Side-chain chemistry of a minibinder against an archaeal lumazine synthase

A surface that mixes greasy patches with flexible, charged side chains poses a double problem: a binder must cover the nonpolar carbon without stranding polar groups away from water. The site considered here, on 6,7-dimethyl-8-ribityllumazine synthase from a Euryarchaeota archaeon, is of this kind, with isoleucine, leucine and methionine lying among lysines and arginines on helices and loops. The binder is a helical protein of 72 residues. All structures here are predicted, and every verdict on binding is computed from them rather than measured.

Target sequence: MIQSIKKKVNKMKINIICTSYHKPQIEKMLEVVKITANEESITIGHIYWLPGVLEIPYGIRKIISESGDKIDGFVVLGIIEKGKTKHGKVIGQAVIKDLIKFQTKGGQPVGIGIIGPGATHDQIEERLEMHAKNAVLAVSHLMKDISEWK

Starting binder sequence: GVTAEEYDELYDEIQELIRLLYLRDKYGYKALRVGDPDLASVAYMTDEEDDEMLDEILALKDRMWSYFDDDQ

The predicted pose of the binder on its target:
Amino acid sequence: MIQSIKKKVNKMKINIICTSYHKPQIEKMLEVVKITANEESITIGHIYWLPGVLEIPYGIRKIISESGDKIDGFVVLGIIEKGKTKHGKVIGQAVIKDLIKFQTKGGQPVGIGIIGPGATHDQIEERLEMHAKNAVLAVSHLMKDISEWK
Amino acid sequence: GVTAEEYDELYDEIQELIRLLYLRDKYGYKALRVGDPDLASVAYMTDEEDDEMLDEILALKDRMWSYFDDDQ
């Protein structure tokens, strides 16, 4: 009891943003996120489902403005498949640029787990675990650096 | 395109650049007292230099994404 209460203090808390256009693949990534977050002593707050990758920047801001959640960061999970998303490269560049600017100019950390643009179905399947795991590690490592410099 | 190994290396390089910009945003001038030369190099960047760094990160992303090209 007392030891478990002490371990809950100061745990990082993140919200997860999933995209439903590739729901079966994103569900696989989400399971890897849950496993990795547990290994990194990160608490998962809410899991949100948006239609696709293009909605992620708006979704982050809407969640922040409407929720009372005190969260330390986000992990976003998305897929831009070759032949399924028109203008995938333009969309990918626009979304990645927004997410980098958000977290480096006053925003919270965002672990970016977006595969593609340009990936085939098989290439997506090969990269699901890597991107899901590394998105969580990105947020975890940033928060670890800050805590060590207090 | 790039190889699978180069894809992973570009991923790590991009994450390091994002880490530097994130830490600069959170620490400001305290970054200079940490003694990290890479963090010190970003501490005084202007808005224009930030935009140039972002363009560089996007160029590295383009290289990373070339892994998926059919021509490979």
């Amino acid at each position: 009891m007392i030891q478990s209460i002490k371990k809950k203090v100061n745990k990082m808390k993140i919200n997860i943003i999933c995209t439903s256009y590739h729901k079966p693949q994103i569900e696989k990534m989400l399971e890897v996120v849950k496993i990795t977050a547990n290994e990194e002593s990160i608490t998962i707050g809410h899991i949100y489902w948006l239609p696709g990758v293009l909605e992620i920047p708006y979704g982050i801001r809407k969640i922040i403005s409407e929720s009372g959640d005190k969260i330390d960061g986000f992990v976003v999970l998305g897929i831009i498949e070759k032949g399924k998303t028109k203008h995938g490269k333009v969309i990918g560049q626009a979304v990645i640029k927004d997410l980098i600017k958000f977290q480096t100019k006053g925003g919270q950390p965002v672990g970016i787990g977006i595969i593609g643009p340009g990936a085939t179905h098989d290439q997506i399947e090969e990269r699901l675990e890597m991107h899901a795991k590394n998105a969580v590690l990105a947020v975890s490592h940033l928060m670890k650096d800050i805590s060590e410099w207090k | 395109g790039v190889t699978a190994e180069e894809y992973d290396e570009l991923y790590d390089e991009i994450q390091e650049l994002i880490r530097l910009l994130y830490l600069r945003d959170k620490y400001g001038y305290k970054a200079l007292r940490v003694g990290d030369p890479d963090l010190a190099s970003v501490a005084y960047m202007t808005d224009e230099e930030d935009d140039e760094m972002l363009d560089e990160i996007l160029a590295l992303k383009d290289r990373m994404w070339s892994y998926f090209d059919d021509d490979q």

Each step makes several replacements together in the parent sequence, meaning the best design so far, and the parent changes only when it is bettered. Residues numbered up to 72 belong to the binder, and all higher numbers to the target.

The first step changes tyrosine 7 to glutamine, valine 34 to alanine and aspartate 62 to tyrosine. In the first helix, Tyr7 lies against Arg127, Met130 and His131 and hydrogen-bonds to the histidine; in the fourth, Asp62 hydrogen-bonds to Gln93. Val34 has no steady partner. It would seem that the set leaves predicted affinity far lower. No reliable complex emerges, so losing the ring or the Gln93 bond is only a plausible cause.

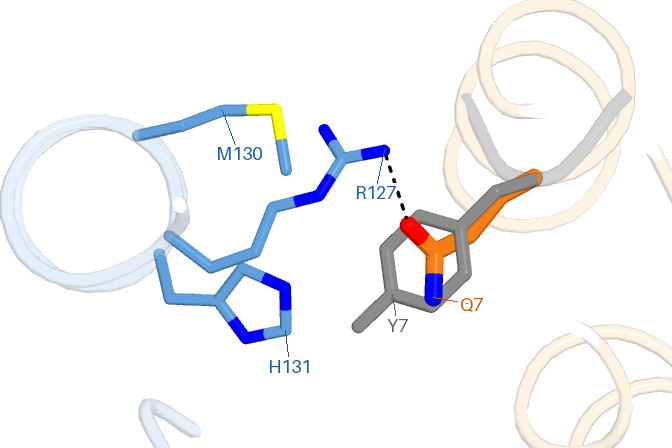
Tyrosine 7 to glutamine near Arg127, Met130 and His131, with the old side chain gray, the new one orange and target residues blue. These views use one predicted model apiece and draw its polar contacts as dashes; the discussion ignores those that don't recur across predictions.

The second step examines leucine 21 to serine, leucine 54 to phenylalanine and aspartate 62 to serine. Leu21 touches Thr104, Leu54 rests on Lys97, Ile100 and Lys101, and Asp62 holds Gln93. Predicted binding is greatly diminished. Ser21 and Phe54 keep the same partners, but Ser62 has none, and Trp65 loses its packing against Gly116. Serine may be too short to reach Gln93, or the ring may crowd position 54.

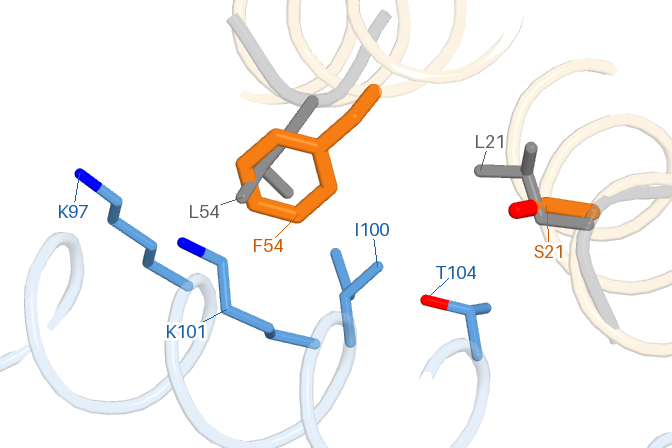
Leucine 54 to phenylalanine and leucine 21 to serine, with Lys97, Ile100, Lys101 and Thr104.

Next come alanine 4 to glycine, leucine 39 to aspartate and lysine 61 to arginine. Ala4 grazes Arg127, Leu39 has no steady target contact, and Lys61 leans on Ile96. In the model, this seems to hurt binding badly. The contacts do not explain it, since Gly4 bonds to Arg127 through its backbone and Arg61 adds a bond to the Gln93 backbone. Glycine in the first helix, or a charge replacing leucine in the third, may unsettle the binder itself.

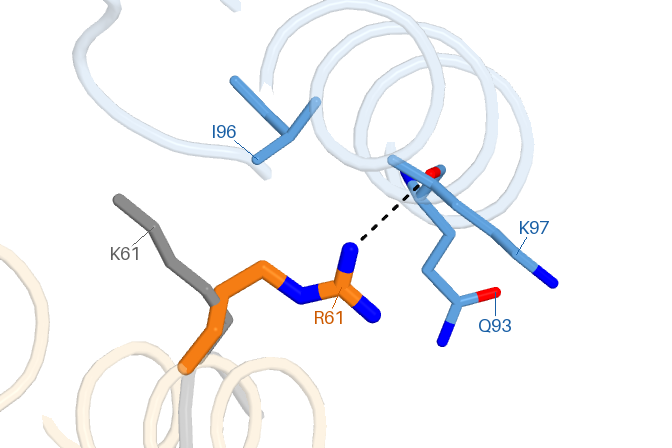
Lysine 61 to arginine, with Gln93, Ile96 and Lys97.

The fourth step takes glutamine 15 to asparagine, leucine 54 to methionine and lysine 61 to glutamate. Gln15 only brushes Ala138, while Leu54 and Lys61 lie along the target helix bearing Ile96 and Ile100. The variant is predicted roughly to match the parent sequence, which is retained. Met54 keeps Ile100 and Lys101 while losing Lys97, and Glu61 still touches Ile96. The tolerated charge reversal suggests that position 61 meets Ile96 mainly through its carbon atoms.

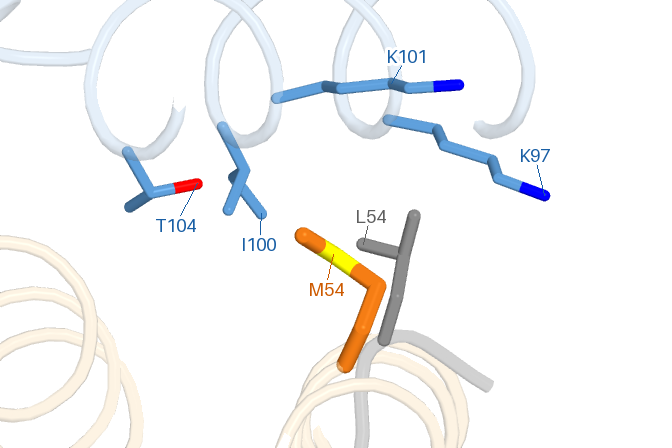
Leucine 54 to methionine, with Lys97, Ile100, Lys101 and Thr104.

The fifth step combines tyrosine 11 to arginine, leucine 39 to glutamate and isoleucine 57 to threonine. Tyr11 covers Met130, His131 and Asn134, Ile57 grazes Ile100, and Leu39 is off the interface. Computed affinity ends up much lower, and no dependable pose is found. Arginine is probably a poor substitute for a ring on this patch, though the other replacements also remove hydrophobic side chains that may support the fold.

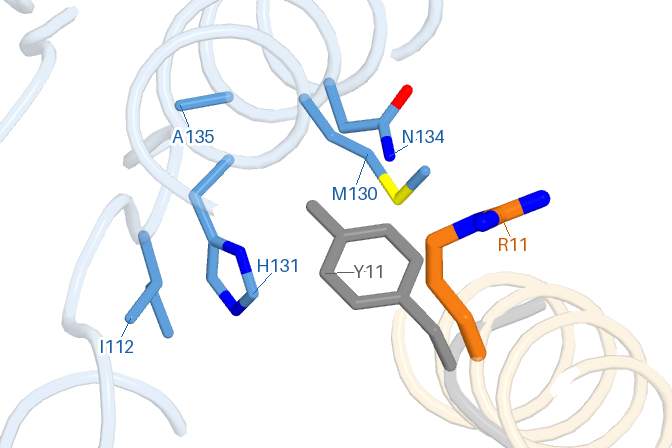
Tyrosine 11 to arginine, with Ile112, Met130, His131, Asn134 and Ala135.

Tyrosine 22 to phenylalanine, aspartate 50 to glutamate and aspartate 70 to glycine are examined next. Tyr22 sits against Pro109 and Leu142, Asp50 forms a salt bridge with Lys105, and Asp70 skims Lys82. Modelled binding is diminished. Phe22 keeps its partners and adds Trp149, Glu50 keeps the bridge, and Gly70 loses only a marginal contact, so the contacts offer no clear reason.

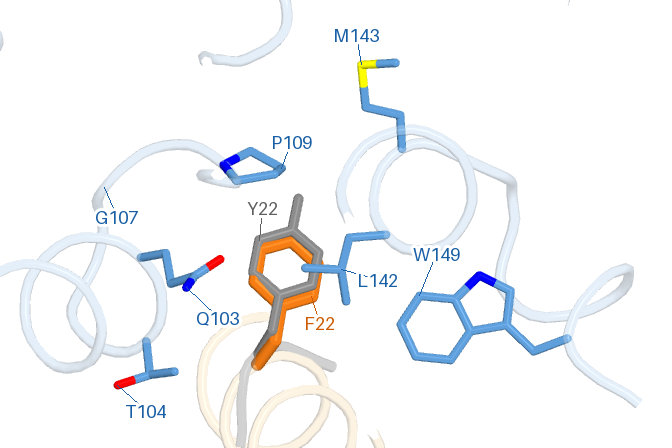
Tyrosine 22 to phenylalanine, with surrounding residues including Pro109, Leu142 and Trp149.

The seventh step brings lysine 30 to glutamate, aspartate 50 to tyrosine and phenylalanine 68 to tyrosine. Lys30 has no steady partner and Asp50 pairs with Lys105. Phe68 lies over Gly116, Gly118, Ala119 and Gln123, its backbone bonded to Lys82. The set seems to help predicted binding, and all three replacements pass into the parent sequence. Tyr50 trades the salt bridge for packing along Lys105 and a hydrogen bond to Thr104. Tyr68 keeps the packing without the Lys82 bond, and Glu30 makes no firm contact. A ring covering the lysine's carbon chain may be worth more than an exposed ion pair, although the credit cannot be divided.

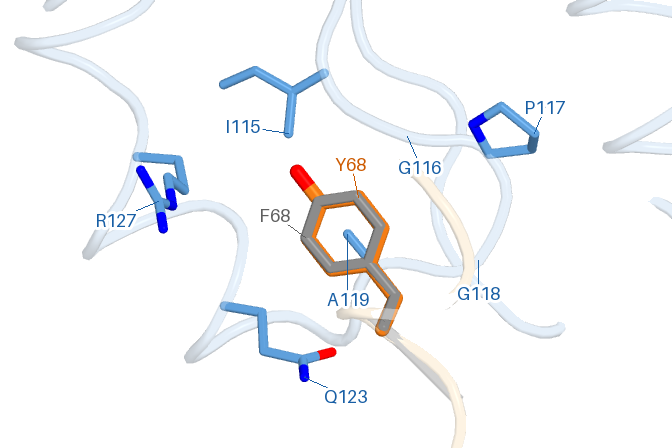
Phenylalanine 68 to tyrosine, with the stretch from Ile115 to Ala119, Gln123 and Arg127.

The eighth step changes tyrosine 7 to phenylalanine, tyrosine 27 to threonine and aspartate 69 to lysine. Tyr7 both packs and bonds at His131, Tyr27 touches Ile146, and Asp69 is free. The variant is predicted to underperform the parent sequence severely and yields no trustworthy complex. The missing hydroxyl at position 7 is one suspect, but so are the lost cover on Ile146 and a new positive charge near a lysine-rich surface.

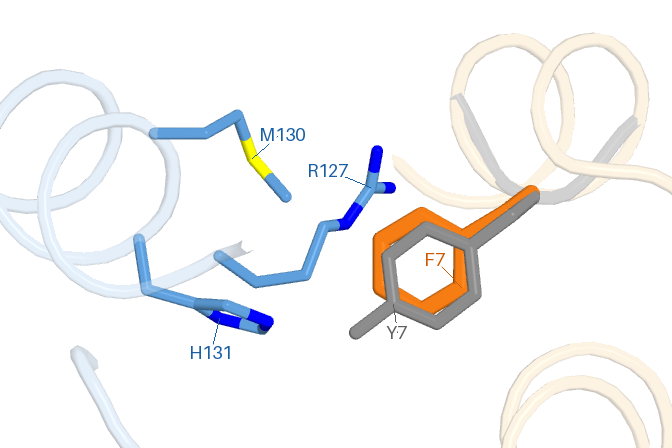
Tyrosine 7 to phenylalanine, with Arg127, Met130 and His131.

Alanine 4 to glutamate, tyrosine 11 to phenylalanine and aspartate 36 to asparagine follow. Ala4 and the loop residue Asp36 only brush Arg127 and Lys150 respectively, whereas Tyr11 spans Met130, His131 and Asn134. Predicted affinity stays about where it was, and the parent stands. Glu4 gains a salt bridge to Arg127 and Asn36 bonds to the backbone of Ile146 and Trp149, but Phe11 retains only Asn134 and Tyr7 loses its packing on His131. Gains and losses may cancel.

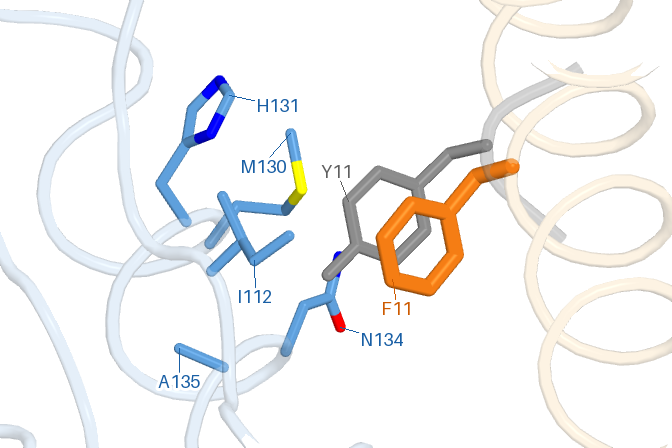
Tyrosine 11 to phenylalanine, with Ile112, Met130, His131, Asn134 and Ala135.

The tenth step examines leucine 23 to tyrosine, arginine 24 to methionine and isoleucine 57 to valine. Leu23 contacts Ile146 and Trp149, Arg24 sits near the like charge of Lys105, and Ile57 grazes Ile100. Binding is expected to weaken. Met24 removes the repulsion and Val57 changes little. Tyr23 gives up Ile146 for Leu142 and a bond to the His141 backbone, while Tyr7 loses its packing on His131. The larger ring may nudge the first helix out of position.

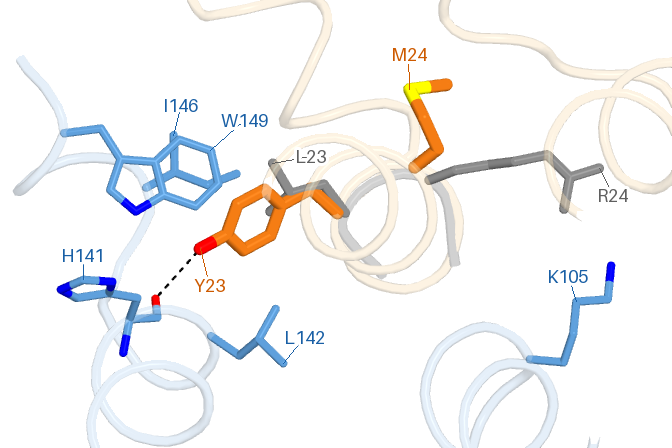
Leucine 23 to tyrosine and arginine 24 to methionine, with Lys105, His141, Leu142, Ile146 and Trp149.

The eleventh step takes alanine 4 to serine, aspartate 25 to glutamate and lysine 61 to valine. Ala4 is just within reach of Arg127, Asp25 touches Thr104 and Lys105 and bonds to the Gly106 backbone, and Lys61 rests on Ile96. These seem to help binding in the model, and all three are carried forward. Ser4 hydrogen-bonds to Arg127 through both backbone and side chain, Glu25 keeps its packing without the Gly106 bond, and Val61 stays on Ile96. Elsewhere, Val34 and Leu39 meet Trp149, while Arg19 loses contact with it and with His141. The serine's bonds and a nonpolar neighbor for Ile96 are both plausible contributors.

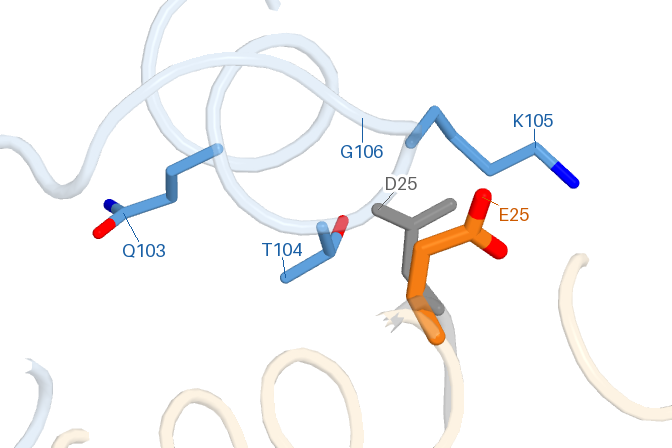
Aspartate 25 to glutamate, with Gln103, Thr104, Lys105 and Gly106.

Next are lysine 26 to tyrosine, methionine 64 to arginine and aspartate 71 to asparagine, none at a position with a steady target contact. The variant is predicted to fall far short of the parent sequence. Tyr26 bonds to the backbone of Gly106 and Gly107 and Arg64 brushes His131, but Tyr11 leaves Met130 and His131, and Ser4 loses its backbone bond to Arg127. The new contacts apparently come at the expense of established ones.

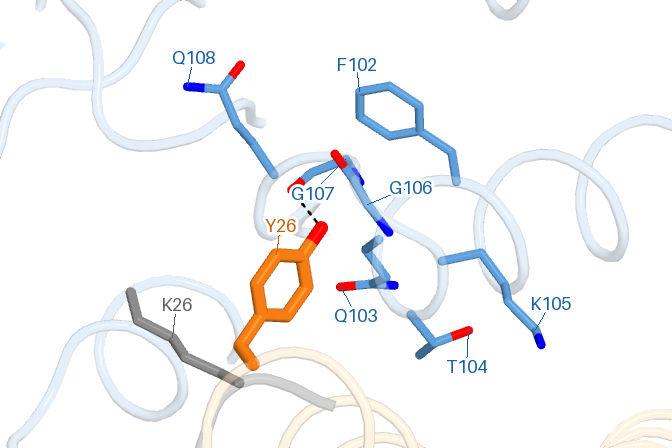
Lysine 26 to tyrosine, with the stretch from Phe102 to Gln108.

The thirteenth step changes glutamate 30 to aspartate, tyrosine 67 to phenylalanine and tyrosine 68 to arginine. In the current parent, Glu30 grazes Ile146, Tyr67 touches Gln123 and bonds to Glu126, and Tyr68 covers the glycine-rich loop. It would seem that computed affinity is left far lower. Asp30 changes little, Phe67 loses the Glu126 bond and Arg68 finds no steady partner; Ser4 and Asp8 also release Arg127. Glycines leave backbone exposed, which a flat ring probably covers better than a flexible cation.

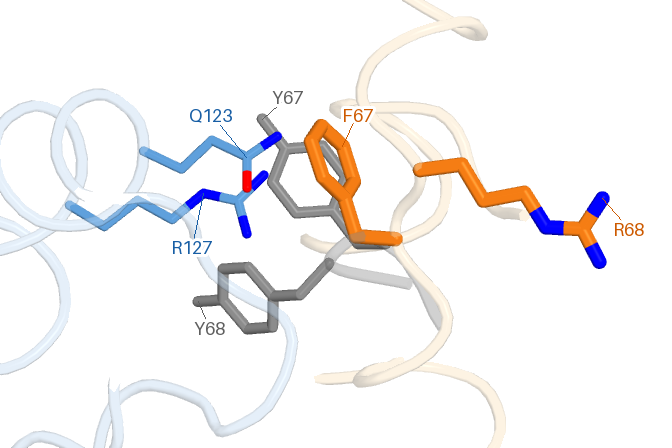
Tyrosine 68 to arginine and tyrosine 67 to phenylalanine near Gln123 and Arg127, with the old binder laid onto the new pose.

Tyrosine 7 to isoleucine, aspartate 47 to proline and tyrosine 50 to phenylalanine come next. Tyr7 spans Arg127, Met130 and His131, Asp47 now pairs with Lys105, and Tyr50 lies on Thr104 and Lys105, bonded to the threonine. Predicted binding is diminished. Ile7 reaches only Arg127, and Tyr11 slips off Met130 and His131. Pro47 loses the salt bridge, and Phe50 packs without the hydrogen bond. Each replacement removes a polar interaction, so the cost may be shared.

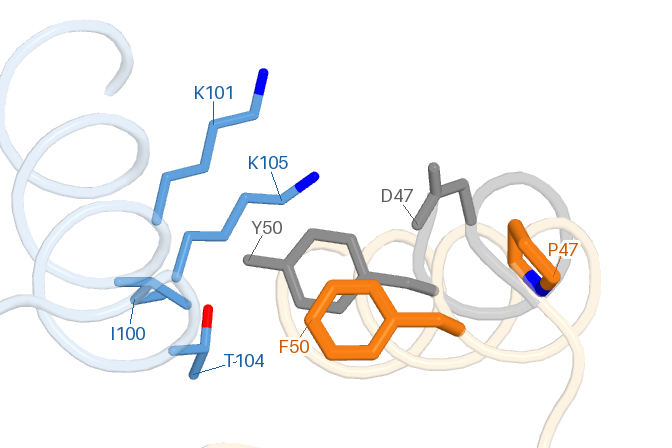
Tyrosine 50 to phenylalanine and aspartate 47 to proline, with Ile100, Lys101, Thr104 and Lys105.

The fifteenth step brings aspartate 8 to asparagine, tyrosine 22 to tryptophan and leucine 54 to asparagine. Asp8 forms a salt bridge with Arg127, Tyr22 meets Pro109 and Leu142, and Leu54 meets Ile100 and Lys101. This seems to hurt modelled binding greatly, leaving no credible pose. A neutralized ion pair, an oversized ring or an amide facing Ile100 could each be responsible.

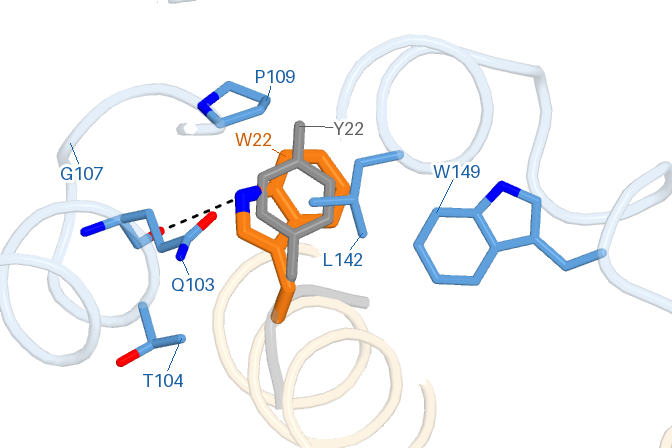
Tyrosine 22 to tryptophan, with surrounding residues including Pro109, Leu142 and Trp149.

The sixteenth step combines isoleucine 18 to valine, tyrosine 50 to tryptophan and tyrosine 68 to lysine. Ile18 contacts Ile100 and Gln103, Tyr50 holds Thr104 and Lys105, and Tyr68 lies on the glycine-rich loop. The variant is predicted to underperform the parent sequence by a wide margin. Val18 loses Gln103, Trp50 loses Thr104, and Lys68 merely skims Gln123. As with arginine at position 68, Ser4 and Asp8 let go of Arg127, suggesting that the ring helps seat this whole end of the interface.

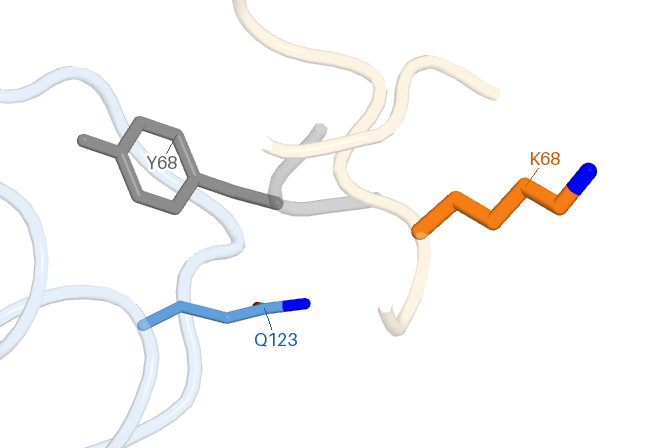
Tyrosine 68 to lysine near Gln123, with the old binder laid onto the new pose.

Isoleucine 18 to tyrosine, glutamate 30 to valine and tyrosine 50 to isoleucine follow. The original residues touch Ile100 and Gln103, the edge of Ile146, and Thr104 and Lys105, respectively. Predicted affinity is left much lower. Tyr18 adds Ile112 and bonds to Gln103 and the Val110 backbone, but Val30 and Ile50 have no steady partners, and Glu25 and Asp47 both lose Lys105. Uncovering that lysine, perhaps with crowding from Tyr18, appears to outweigh the additions.

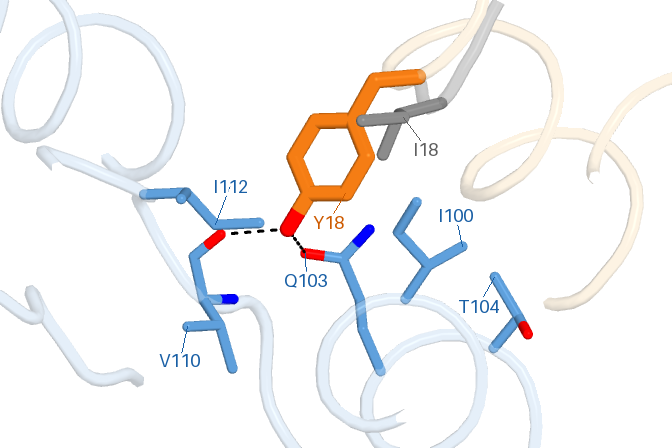
Isoleucine 18 to tyrosine, with Ile100, Gln103, Thr104, Val110 and Ile112.

The eighteenth step examines tyrosine 7 to isoleucine, glutamine 15 to histidine and tyrosine 50 to threonine. The tyrosines occupy the His131 and Thr104 patches, while Gln15 brushes Ala138. Computed binding is diminished. His15 gains Ala138, His141 and Leu142, but Ile7 again keeps only Arg127, Thr50 hardly reaches Lys105, and Ser4 loses its bonds to Arg127. Short, branched side chains probably lack the reach of either tyrosine.

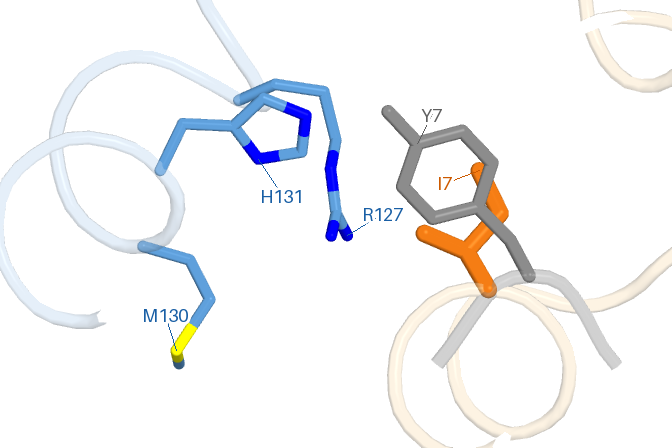
Tyrosine 7 to isoleucine, with Arg127, Met130 and His131.

The nineteenth step takes tyrosine 22 to glutamine, leucine 54 to asparagine and aspartate 69 to glutamate. Tyr22 covers Pro109 and Leu142, Leu54 covers Ile100 and Lys101, and Asp69 is unpaired. In the prediction, this seems to hurt binding severely. Gln22 turns to Gln103 and bonds to its backbone, Asn54 only grazes Ile100 and Thor104, and Glu69 pairs with Lys89 as Trp65 leaves it. The new polar contacts apparently cannot pay for uncovering two nonpolar patches.

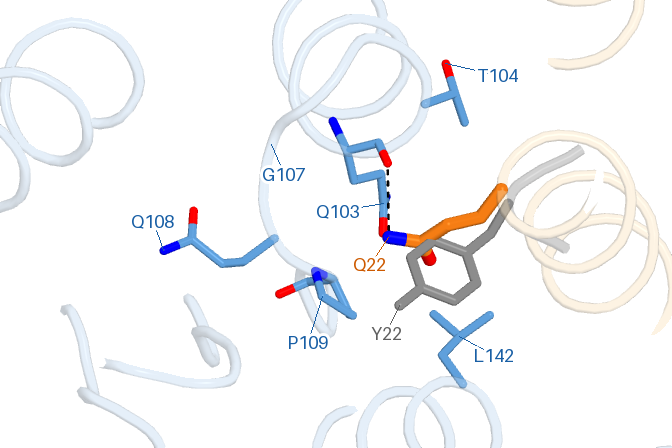
Tyrosine 22 to glutamine, with surrounding residues including Gln103, Pro109 and Leu142.

The best design is therefore that of the eleventh step, which differs from the start by Ser4, Glu25, Glu30, Tyr50, Val61 and Tyr68. It is predicted to bind far better than the starting design, through a confidently modelled interface.

Final binder sequence: GVTSEEYDELYDEIQELIRLLYLREKYGYEALRVGDPDLASVAYMTDEEYDEMLDEILALVDRMWSYYDDDQ

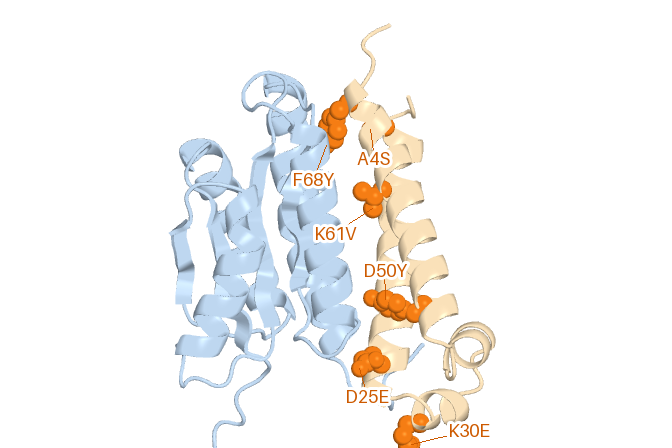
The final complex, with the target pale blue, the binder pale orange and the side chains that differ from the start as orange spheres.

Because no replacement is tested alone, the preferences of this target are inferences. On the first helix, the predictions favor tyrosine at position 7 and an aromatic ring at 11 over Met130 and His131, with Ser4 and Asp8 bonding to Arg127. Further along, they favor isoleucine at 18 against Ile100, tyrosine at 22 on Pro109 and Leu142, and nonpolar side chains at 23 and 39 near Trp149.

On the fourth helix, they favor tyrosine at 50 for Thr104 and Lys105, with Asp47 supplying the counter-charge, leucine or methionine at 54, valine at 61 on Ile96, and aspartate at 62 for Gln93. The glycine-rich loop is best covered by an aromatic ring at 68 beside Trp65, which is never varied but contacts the target broadly. The predictions disfavor cations in place of the rings at 11 and 68, amides at 22 and 54, acids at 39, and bulkier rings or new peripheral hydrogen bonds that come at the cost of the established packing.